# Nanobody substitutions against NusG

The target is the bacterial transcription termination/antitermination protein NusG.

Target sequence: MQFFVLRVASNKEDQVRDKLARKVKIEGLEQYVGRILVPTERVRTQKGGVRRDSERKLYPGYVFIELELDKDGRIPDKVWFMIKETEGVGDFIGSDGKPTPMSPKDQAKMLEEAERPQDAPTLKTEYRKGDKIKVVDGAFANFEGEVDEIFPDKGTVRIITTIFGRPTPLELEHWQIERI

Starting nanobody, numbered sequentially like the target: QVQLVESGGGLVQAGGSLRLSCAVSGRTSSVRATGWFRQAPGKEREFVATILLIMNFPLYADSVKGRFTISRDTAKNMVFLQMNSLKIEDTALYYCAVALRIDPDEEEEEEGYDYWGQGTQVTVSS

Structure prediction before any mutation:
């Protein structure tokens, strides 16, 4: 079996996955359709000093589907029509109007991310360079500034703020700032 | 923690071709898209093309579709923009940019990209 990529409407990935899985079962296509994946990561965010864990889709707008090709290297007609008729499916990703399977390296990276342990959440920042922010905790509370650089590994953000009329870089934790 | 170096810009006559390169270094495993934007004098920076890496899926601005081709060399962490049939209006400073996350609403917008190169000048003469 090989993985293919489906373009779907943003925020419809789980619905499309569930609809496809149901149709596979109803139409008896399990021998041709393997896993249907919507890879996510666990994200810890901070708002107003409150730490929250949530899930974020790694590839919004896309669903990964494992398919068995026929002897001619084509998607079986029954499978192809089932997928194309499913509400919320846009199209297969491919070239020249033909679906293209993922390369082995790209598939391996996608599967590694999809199978990452969920009990070890990755701290992700919501901030980007240039974001206007306010310091909400620490010695510089109530100062305003602009994001200069993000350090996801440390869980910190460098901002540029004005202290006594001088641009001053500060490195702060995510929970010490918020977007204005 | 991602660094970008563009190359391949220069002066070319209308109808000619150039190939731009973007070398991506640093924390490349977190990069999910690499794209090109351009800024002509007196204009806002505009989207040219991007490639969604593990999906190997290119997206193009309408103004360059059919003339420009984006591609990647995974082994070297390089992305290329092949520009054919160049027009005078293609004259601009071309920037390479990378996104650490995919957002379908921002794949063609500056806001969707986290790190930017310094730019390489492309000048198309009559």
């Amino acid at each position: 079996m090989q993985f293919f990529v489906l373009r779907v409407a943003s925020n419809k990935e789980d619905q499309v996955r569930d609809k496809l899985a149901r149709k596979v079962k109803i139409e008896g296509l399990e021998q041709y359709v393997g896993r249907i994946l919507v890879p996510t990561e666990r994200v810890r965010t901070q708002k107003g000093g409150v730490r929250r864990d949530s899930e974020r889709k790694l590839y919004p707008g896309y669903v990964f589907i494992e398919l068995e090709l026929d002897k001619d290297g084509r998607i079986p007609d029954k499978v192809w029509f089932m997928i194309k008729e499913t509400e919320g499916v846009g199209d297969f990703i491919g070239s020249d109007g033909k679906p293209t399977p993922m390369s082995p390296k790209d598939q391996a990276k996608m599967l590694e991310e999809a199978e990452r342990p969920q009990d070890a959440p990755t701290l992700k920042t919501e901030y980007r360079k240039g974001d206007k922010i306010k310091v909400v905790d620490g010695a510089f509370a109530n100062f305003e500034g602009e994001v200069d650089e993000i350090f996801p590994d440390k869980g910190t953000v460098r901002i540029i703020t004005t202290i006594f009329g001088r641009p001053t870089p500060l490195e702060l934790e995510h929970w010490q700032i918020e977007r204005i | 923690q991602v660094q970008l170096v563009e190359s391949g810009g220069g002066l070319v006559q209308a109808g000619g071709s150039l190939r731009l390169s973007c070398a991506v270094s640093g924390r490349t495993s977190s990069v999910r898209a690499t794209g090109w934007f351009r800024q002509a004098p007196g204009k806002e920076r505009e989207f040219v093309a991007t490639i969604l890496l593990i999906m190997n899926f290119p997206l193009y601005a309408d103004s360059v579709k059919g003339r420009f081709t984006i591609s990647r060399d995974t082994a070297k962490n390089m992305v290329f923009l092949q520009m054919n049939s160049l027009k005078i209006e293609d004259t601009a400073l071309y920037y390479c940019a990378v996104a650490l996350r995919i957002d379908p609403d921002e794949e063609e917008e500056e806001e969707g990209y986290d790190y930017w190169g310094q730019g390489t000048q492309v000048t198309v003469s009559s």

All structures and binding effects here are computed estimates that only experiments could confirm.

## F to L at position 57

Problem: Does this CDR2 substitution weaken or strengthen the predicted grip?

Solution: It strengthens it, and the variant is carried forward. F57 lies against target I93, whereas L57 meets target Y62 in a shifted pose. The smaller hydrophobic side chain may fit more easily.

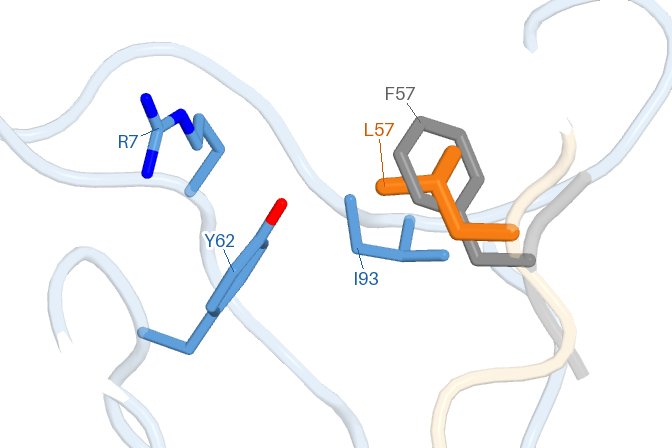
F to L at position 57 near target R7, Y62 and I93, with old side chains gray, new ones orange and target residues blue. In every panel, a dashed line is a polar contact in that particular model; some don't hold up in repeat predictions, and the text doesn't count them.

## R to S at position 27, L to V at position 53, M to W at position 55

Problem: Do these CDR1 and CDR2 substitutions affect predicted binding?

Solution: They seem to: it weakens greatly, with no reliable pose. Previously, R27 paired with target D153, L53 grazed target D106, and M55 nestled against target V5, Y59 and Y62. Tryptophan may crowd that patch, but its effect is not isolated.

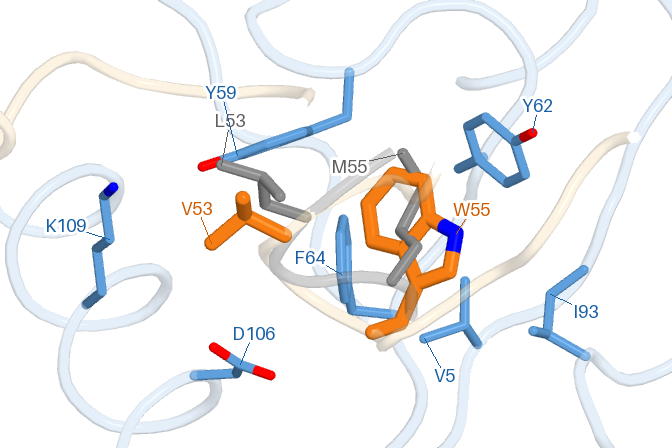
The substitutions at positions 53 and 55 near target V5, Y59, Y62, F64 and D106.

## I to Y at position 54, L to I at position 57, D to W at position 114

Problem: After these CDR2 and CDR3 substitutions, does predicted binding go down?

Solution: Yes, sharply, and the binder's placement becomes uncertain. I54 had fitted among target Y59, F64, M102, D106, K109 and M110, L57 had met target Y62, and D114 had paired with target R128. Crowding or the lost charge pair could be responsible.

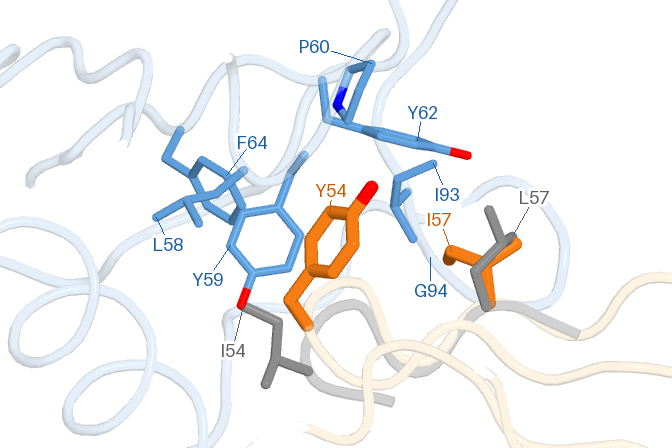
The substitutions at positions 54 and 57, overlaid on the earlier pose near target Y59, Y62, F64 and I93.

## R to N at position 27

Problem: Is predicted binding increased, decreased or unchanged by this CDR1 substitution?

Solution: Essentially unchanged, so the binder keeps R27. The pose shifts, and neutral N27 finds no lasting partner to replace the salt bridge with target D153. That bridge appears dispensable.

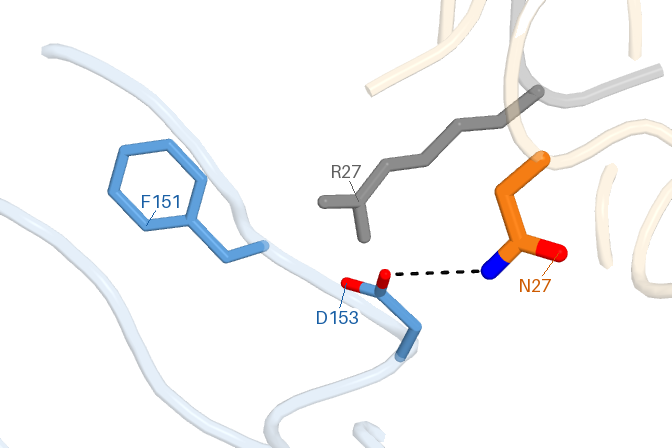
R to N at position 27 near target F151 and D153.

## P to K at position 104

Problem: Does this CDR3 substitution loosen or tighten the modelled grip?

Solution: It loosens it. P104 rests on target P60, while K104 lies against target S10 in a shifted pose. Proline's rigid ring may help hold the loop in this design.

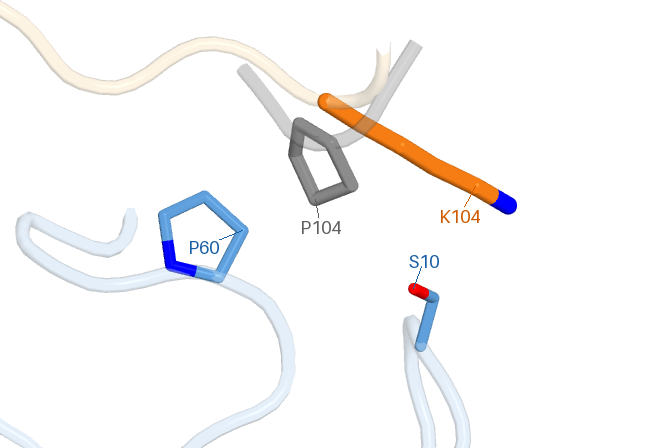
P to K at position 104 near target S10 and P60.

## R to V at position 101

Problem: Does this CDR3 substitution affect predicted binding?

Solution: It seems to: binding weakens. R101 sits near the similarly positive target R128, whereas V101 touches target R56 as the pose moves. Removing repulsion ought to help, so these contacts leave the loss unexplained.

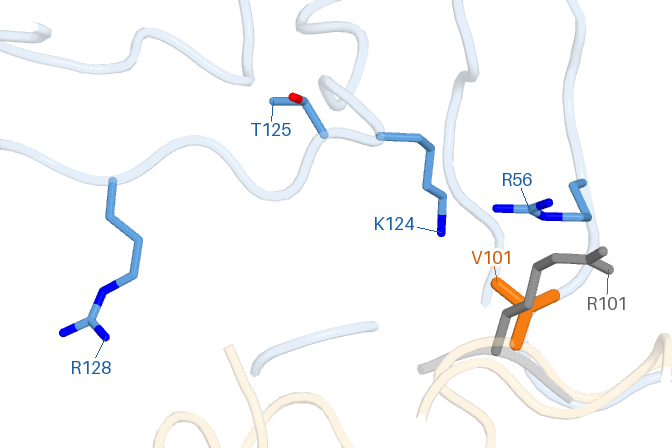
R to V at position 101 near target R56 and R128.

## R to K at position 32

Problem: Does predicted binding fall after this CDR1 substitution?

Solution: No, it stays about level, and R32 is retained. Lysine preserves the packing on target Y59 and the salt bridge to target E113, without arginine's closeness to positive target R116. As the pose shifts, binder M55 reaches target F64, while binder V31 loses a backbone hydrogen bond to target K109.

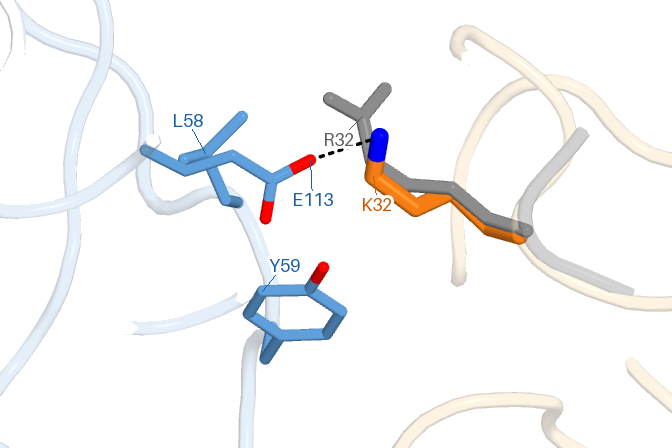
R to K at position 32 near target L58, Y59 and E113.

## S to A at position 29

Problem: Is this CDR1 substitution expected to raise binding, lower it or leave it unchanged?

Solution: It leaves it about unchanged, and S29 stays. Both residues hydrogen-bond to target K109 through the backbone, which needs no serine hydroxyl. The pose shifts, and binder M55 again reaches target F64.

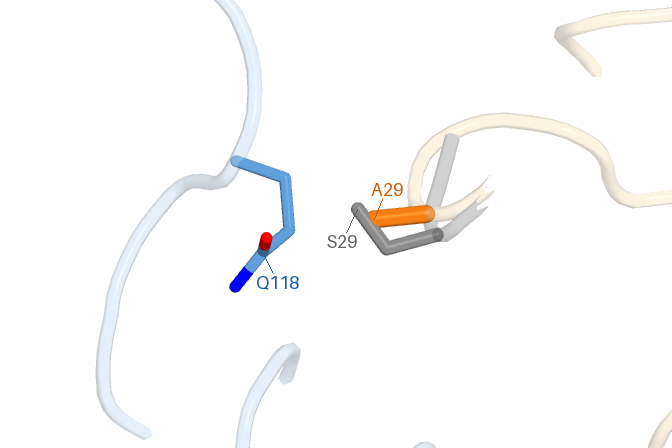
S to A at position 29 near target Q118, with the old binder overlaid on the new pose.

## L to F at position 52

Problem: Does this CDR2 substitution weaken or strengthen the computed grip?

Solution: It weakens it. L52 leans on target Y62, but F52 makes no lasting target contact and the pose moves. The larger ring may fit poorly here.

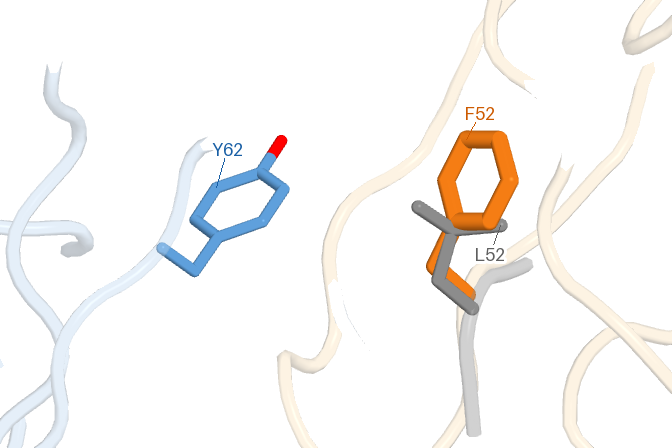
L to F at position 52 near target Y62.

## M to L at position 55, E to F at position 106, Y to I at position 113

Problem: Do these CDR2 and CDR3 substitutions affect predicted binding?

Solution: They seem to: it improves, and this becomes the best design so far. L55 keeps methionine's contacts with target V5, Y59 and Y62 and adds F64, plausibly suiting this aromatic patch. Binder E106 had paired with target R128 and binder Y113 had grazed it; neither replacement holds a steady target contact. The pose shifts, and binder L52 loses its packing on target Y62. No substitution can be credited alone.

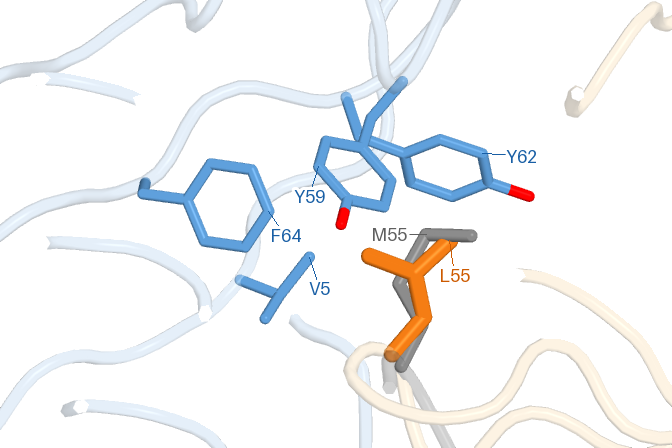
M to L at position 55 near target V5, Y59, Y62 and F64.

## R to V at position 101, in the updated design

Problem: Does predicted binding go down with this substitution now?

Solution: Yes, it goes down again. Both R101 and V101 lie against target R56, and valine removes the charge repulsion. The contacts offer no explanation, though valine may be too short or nonpolar.

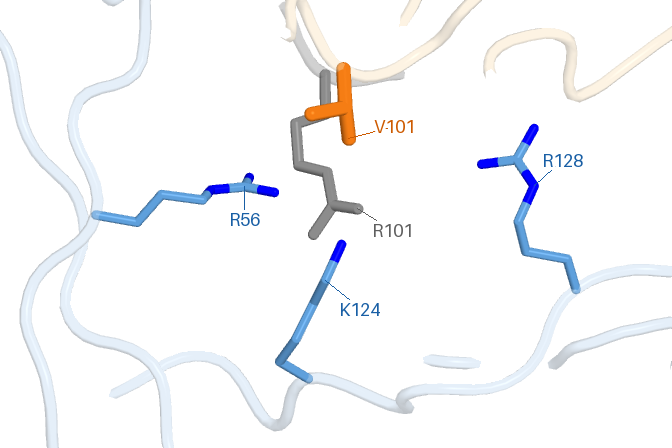
R to V at position 101 near target R56, K124 and R128.

## P to K at position 104, in the updated design

Problem: Is predicted binding now increased, decreased or unchanged?

Solution: Roughly unchanged, and P104 stays. Lysine gives up target P60 and only brushes target S10, while binder I102 also loses P60. The earlier penalty apparently depends on the surrounding design.

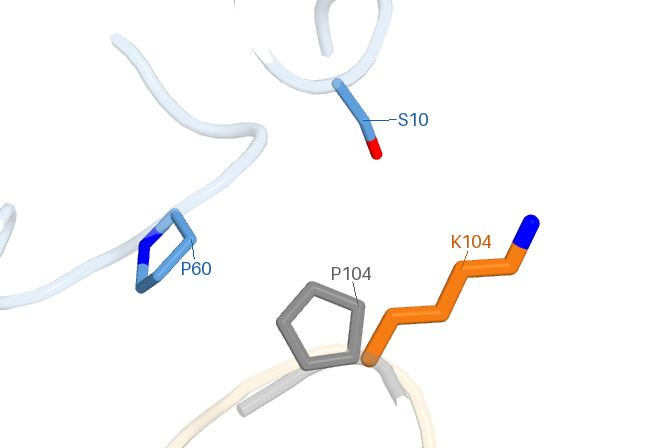
P to K at position 104 near target S10 and P60.

## L to V at position 57

Problem: Does this CDR2 substitution loosen or tighten the predicted grip?

Solution: It tightens it, giving the new best design so far. V57 touches target Y62 and I93, as L57 does by this stage, while binder L55 loses target V5. No added contact explains the gain, but the compact side chain may sit more comfortably.

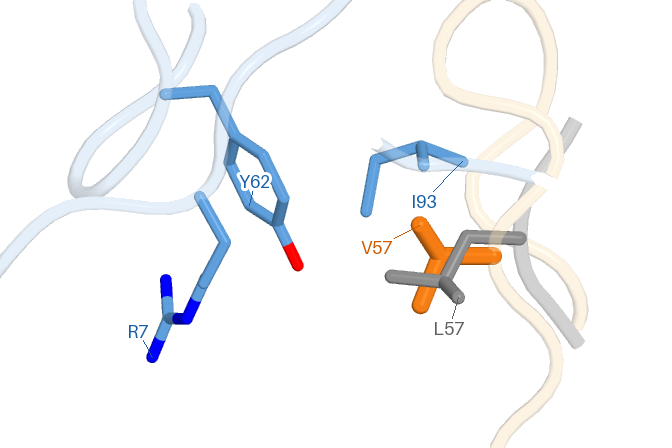
L to V at position 57 near target R7, Y62 and I93.

## V to L at position 31, R to K at position 32, L to G at position 52

Problem: Do these CDR1 and CDR2 substitutions affect modelled binding?

Solution: They seem to: it weakens greatly, and no dependable pose emerges. Binder V31 and L52 had only grazed target K109 and Y62, respectively, while R32 engaged target Y59 and E113. Since K32 alone was tolerated earlier, the other substitutions are likelier causes, perhaps by disturbing loop shape.

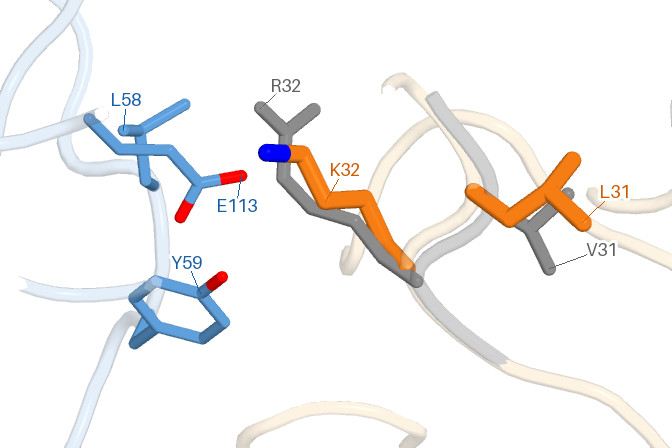
The substitutions at positions 31 and 32, overlaid on the earlier pose near target L58, Y59 and E113.

## S to E at position 29, L to W at position 55, V to E at position 57

Problem: After these CDR1 and CDR2 substitutions, does predicted binding drop?

Solution: Yes, steeply, with no trustworthy pose. S29 had bonded to target K109 through the backbone, L55 had met target Y59, Y62 and F64, and V57 had met target Y62 and I93. Bulk and charge probably suit that hydrophobic surface poorly, though their effects cannot be separated.

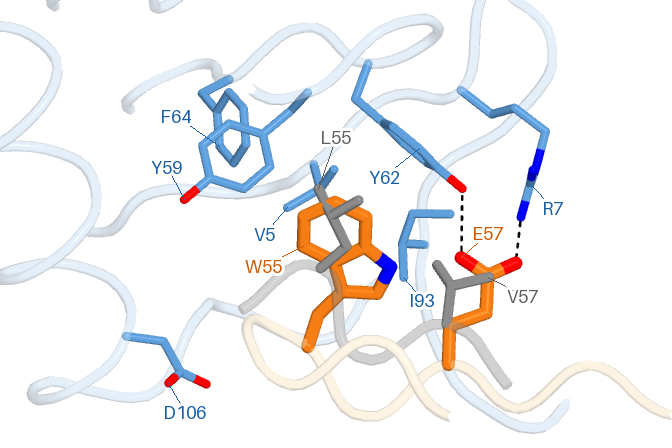
The substitutions at positions 55 and 57 near target Y59, Y62, F64 and I93.

## L to M at position 55, V to F at position 57, I to V at position 102

Problem: Is predicted binding increased, decreased or unchanged by these CDR2 and CDR3 substitutions?

Solution: Greatly decreased. M55 trades target Y59 for V5, F57 keeps target I93 but loses Y62, and V102 keeps target Y59 but loses P60. Binder R32 gains a hydrogen bond to target Y59 and binder L52 regains target Y62, without rescuing the variant. Restoring F57 plausibly contributes, given the earlier gains from shrinking it.

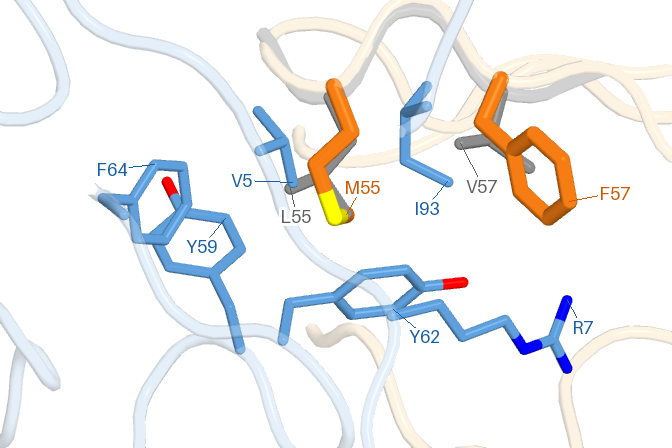
The substitutions at positions 55 and 57 near target V5, Y59, Y62, F64 and I93.

## R to Q at position 101

Problem: Does this CDR3 substitution weaken or strengthen the expected grip?

Solution: Neither, the grip is essentially unchanged, and R101 stays. Glutamine still lies against target R56, without the repulsion. Taken with valine's results, this suggests that length or polarity matters more than charge.

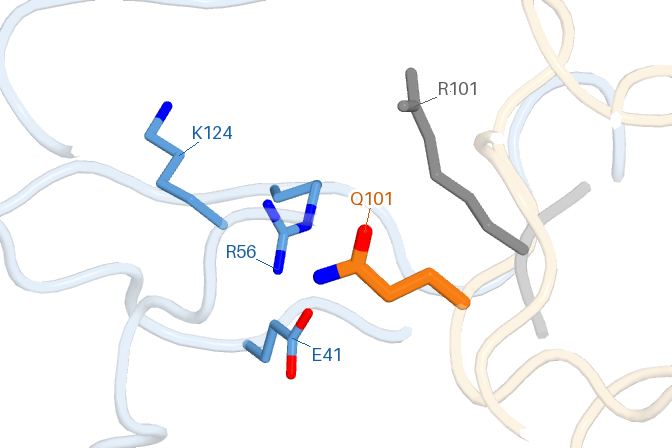
R to Q at position 101 near target E41, R56 and K124.

## V to I at position 57

Problem: Does this CDR2 substitution affect predicted binding?

Solution: It seems to: binding weakens. Both side chains touch target Y62 and I93, and binder R32 gains contact with target L58. The contacts do not explain the loss, though isoleucine's extra carbon may crowd the site.

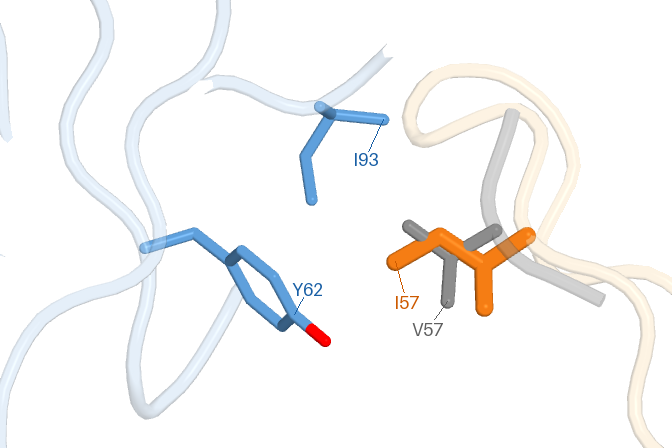
V to I at position 57 near target Y62 and I93.

## What this target wants

The best design overall carries M to L at position 55, F to V at position 57, E to F at position 106 and Y to I at position 113. Its predicted binding is far better than the starting nanobody's, with a confidently modelled interface.

Final sequence: QVQLVESGGGLVQAGGSLRLSCAVSGRTSSVRATGWFRQAPGKEREFVATILLILNVPLYADSVKGRFTISRDTAKNMVFLQMNSLKIEDTALYYCAVALRIDPDFEEEEEGIDYWGQGTQVTVSS

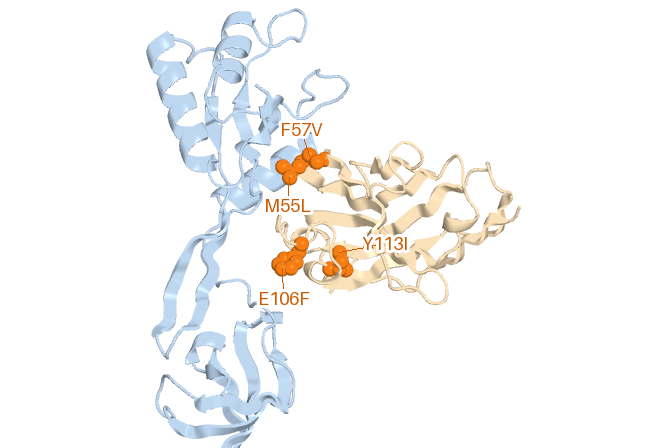
The final complex, with the target pale blue, the binder pale orange and side chains differing from the start as orange spheres.

The predictions favor aliphatic CDR2 side chains on the target's hydrophobic patch. Binder I54 fits between target Y59, F64, M102 and the helix bearing M110, L55 covers target Y59, Y62 and F64, and V57 meets target Y62 and I93. Position 57 has the clearest preference, with valine ahead of leucine and isoleucine, and leucine ahead of phenylalanine.

Around this core, binder I102 rests on target Y59 and P60, and binder P104 on P60. Arginine or lysine at binder position 32 pairs with target E113, and framework R72 pairs with target D106. Arginine or glutamine suits binder position 101 beside target R56, while positions 27 and 29 tolerate some change.

The predictions discourage phenylalanine at binder position 52 and valine at 101. Large aromatics at 54 or 55, glycine at 52 and glutamate at 57 also warrant caution, although they appear only alongside other substitutions.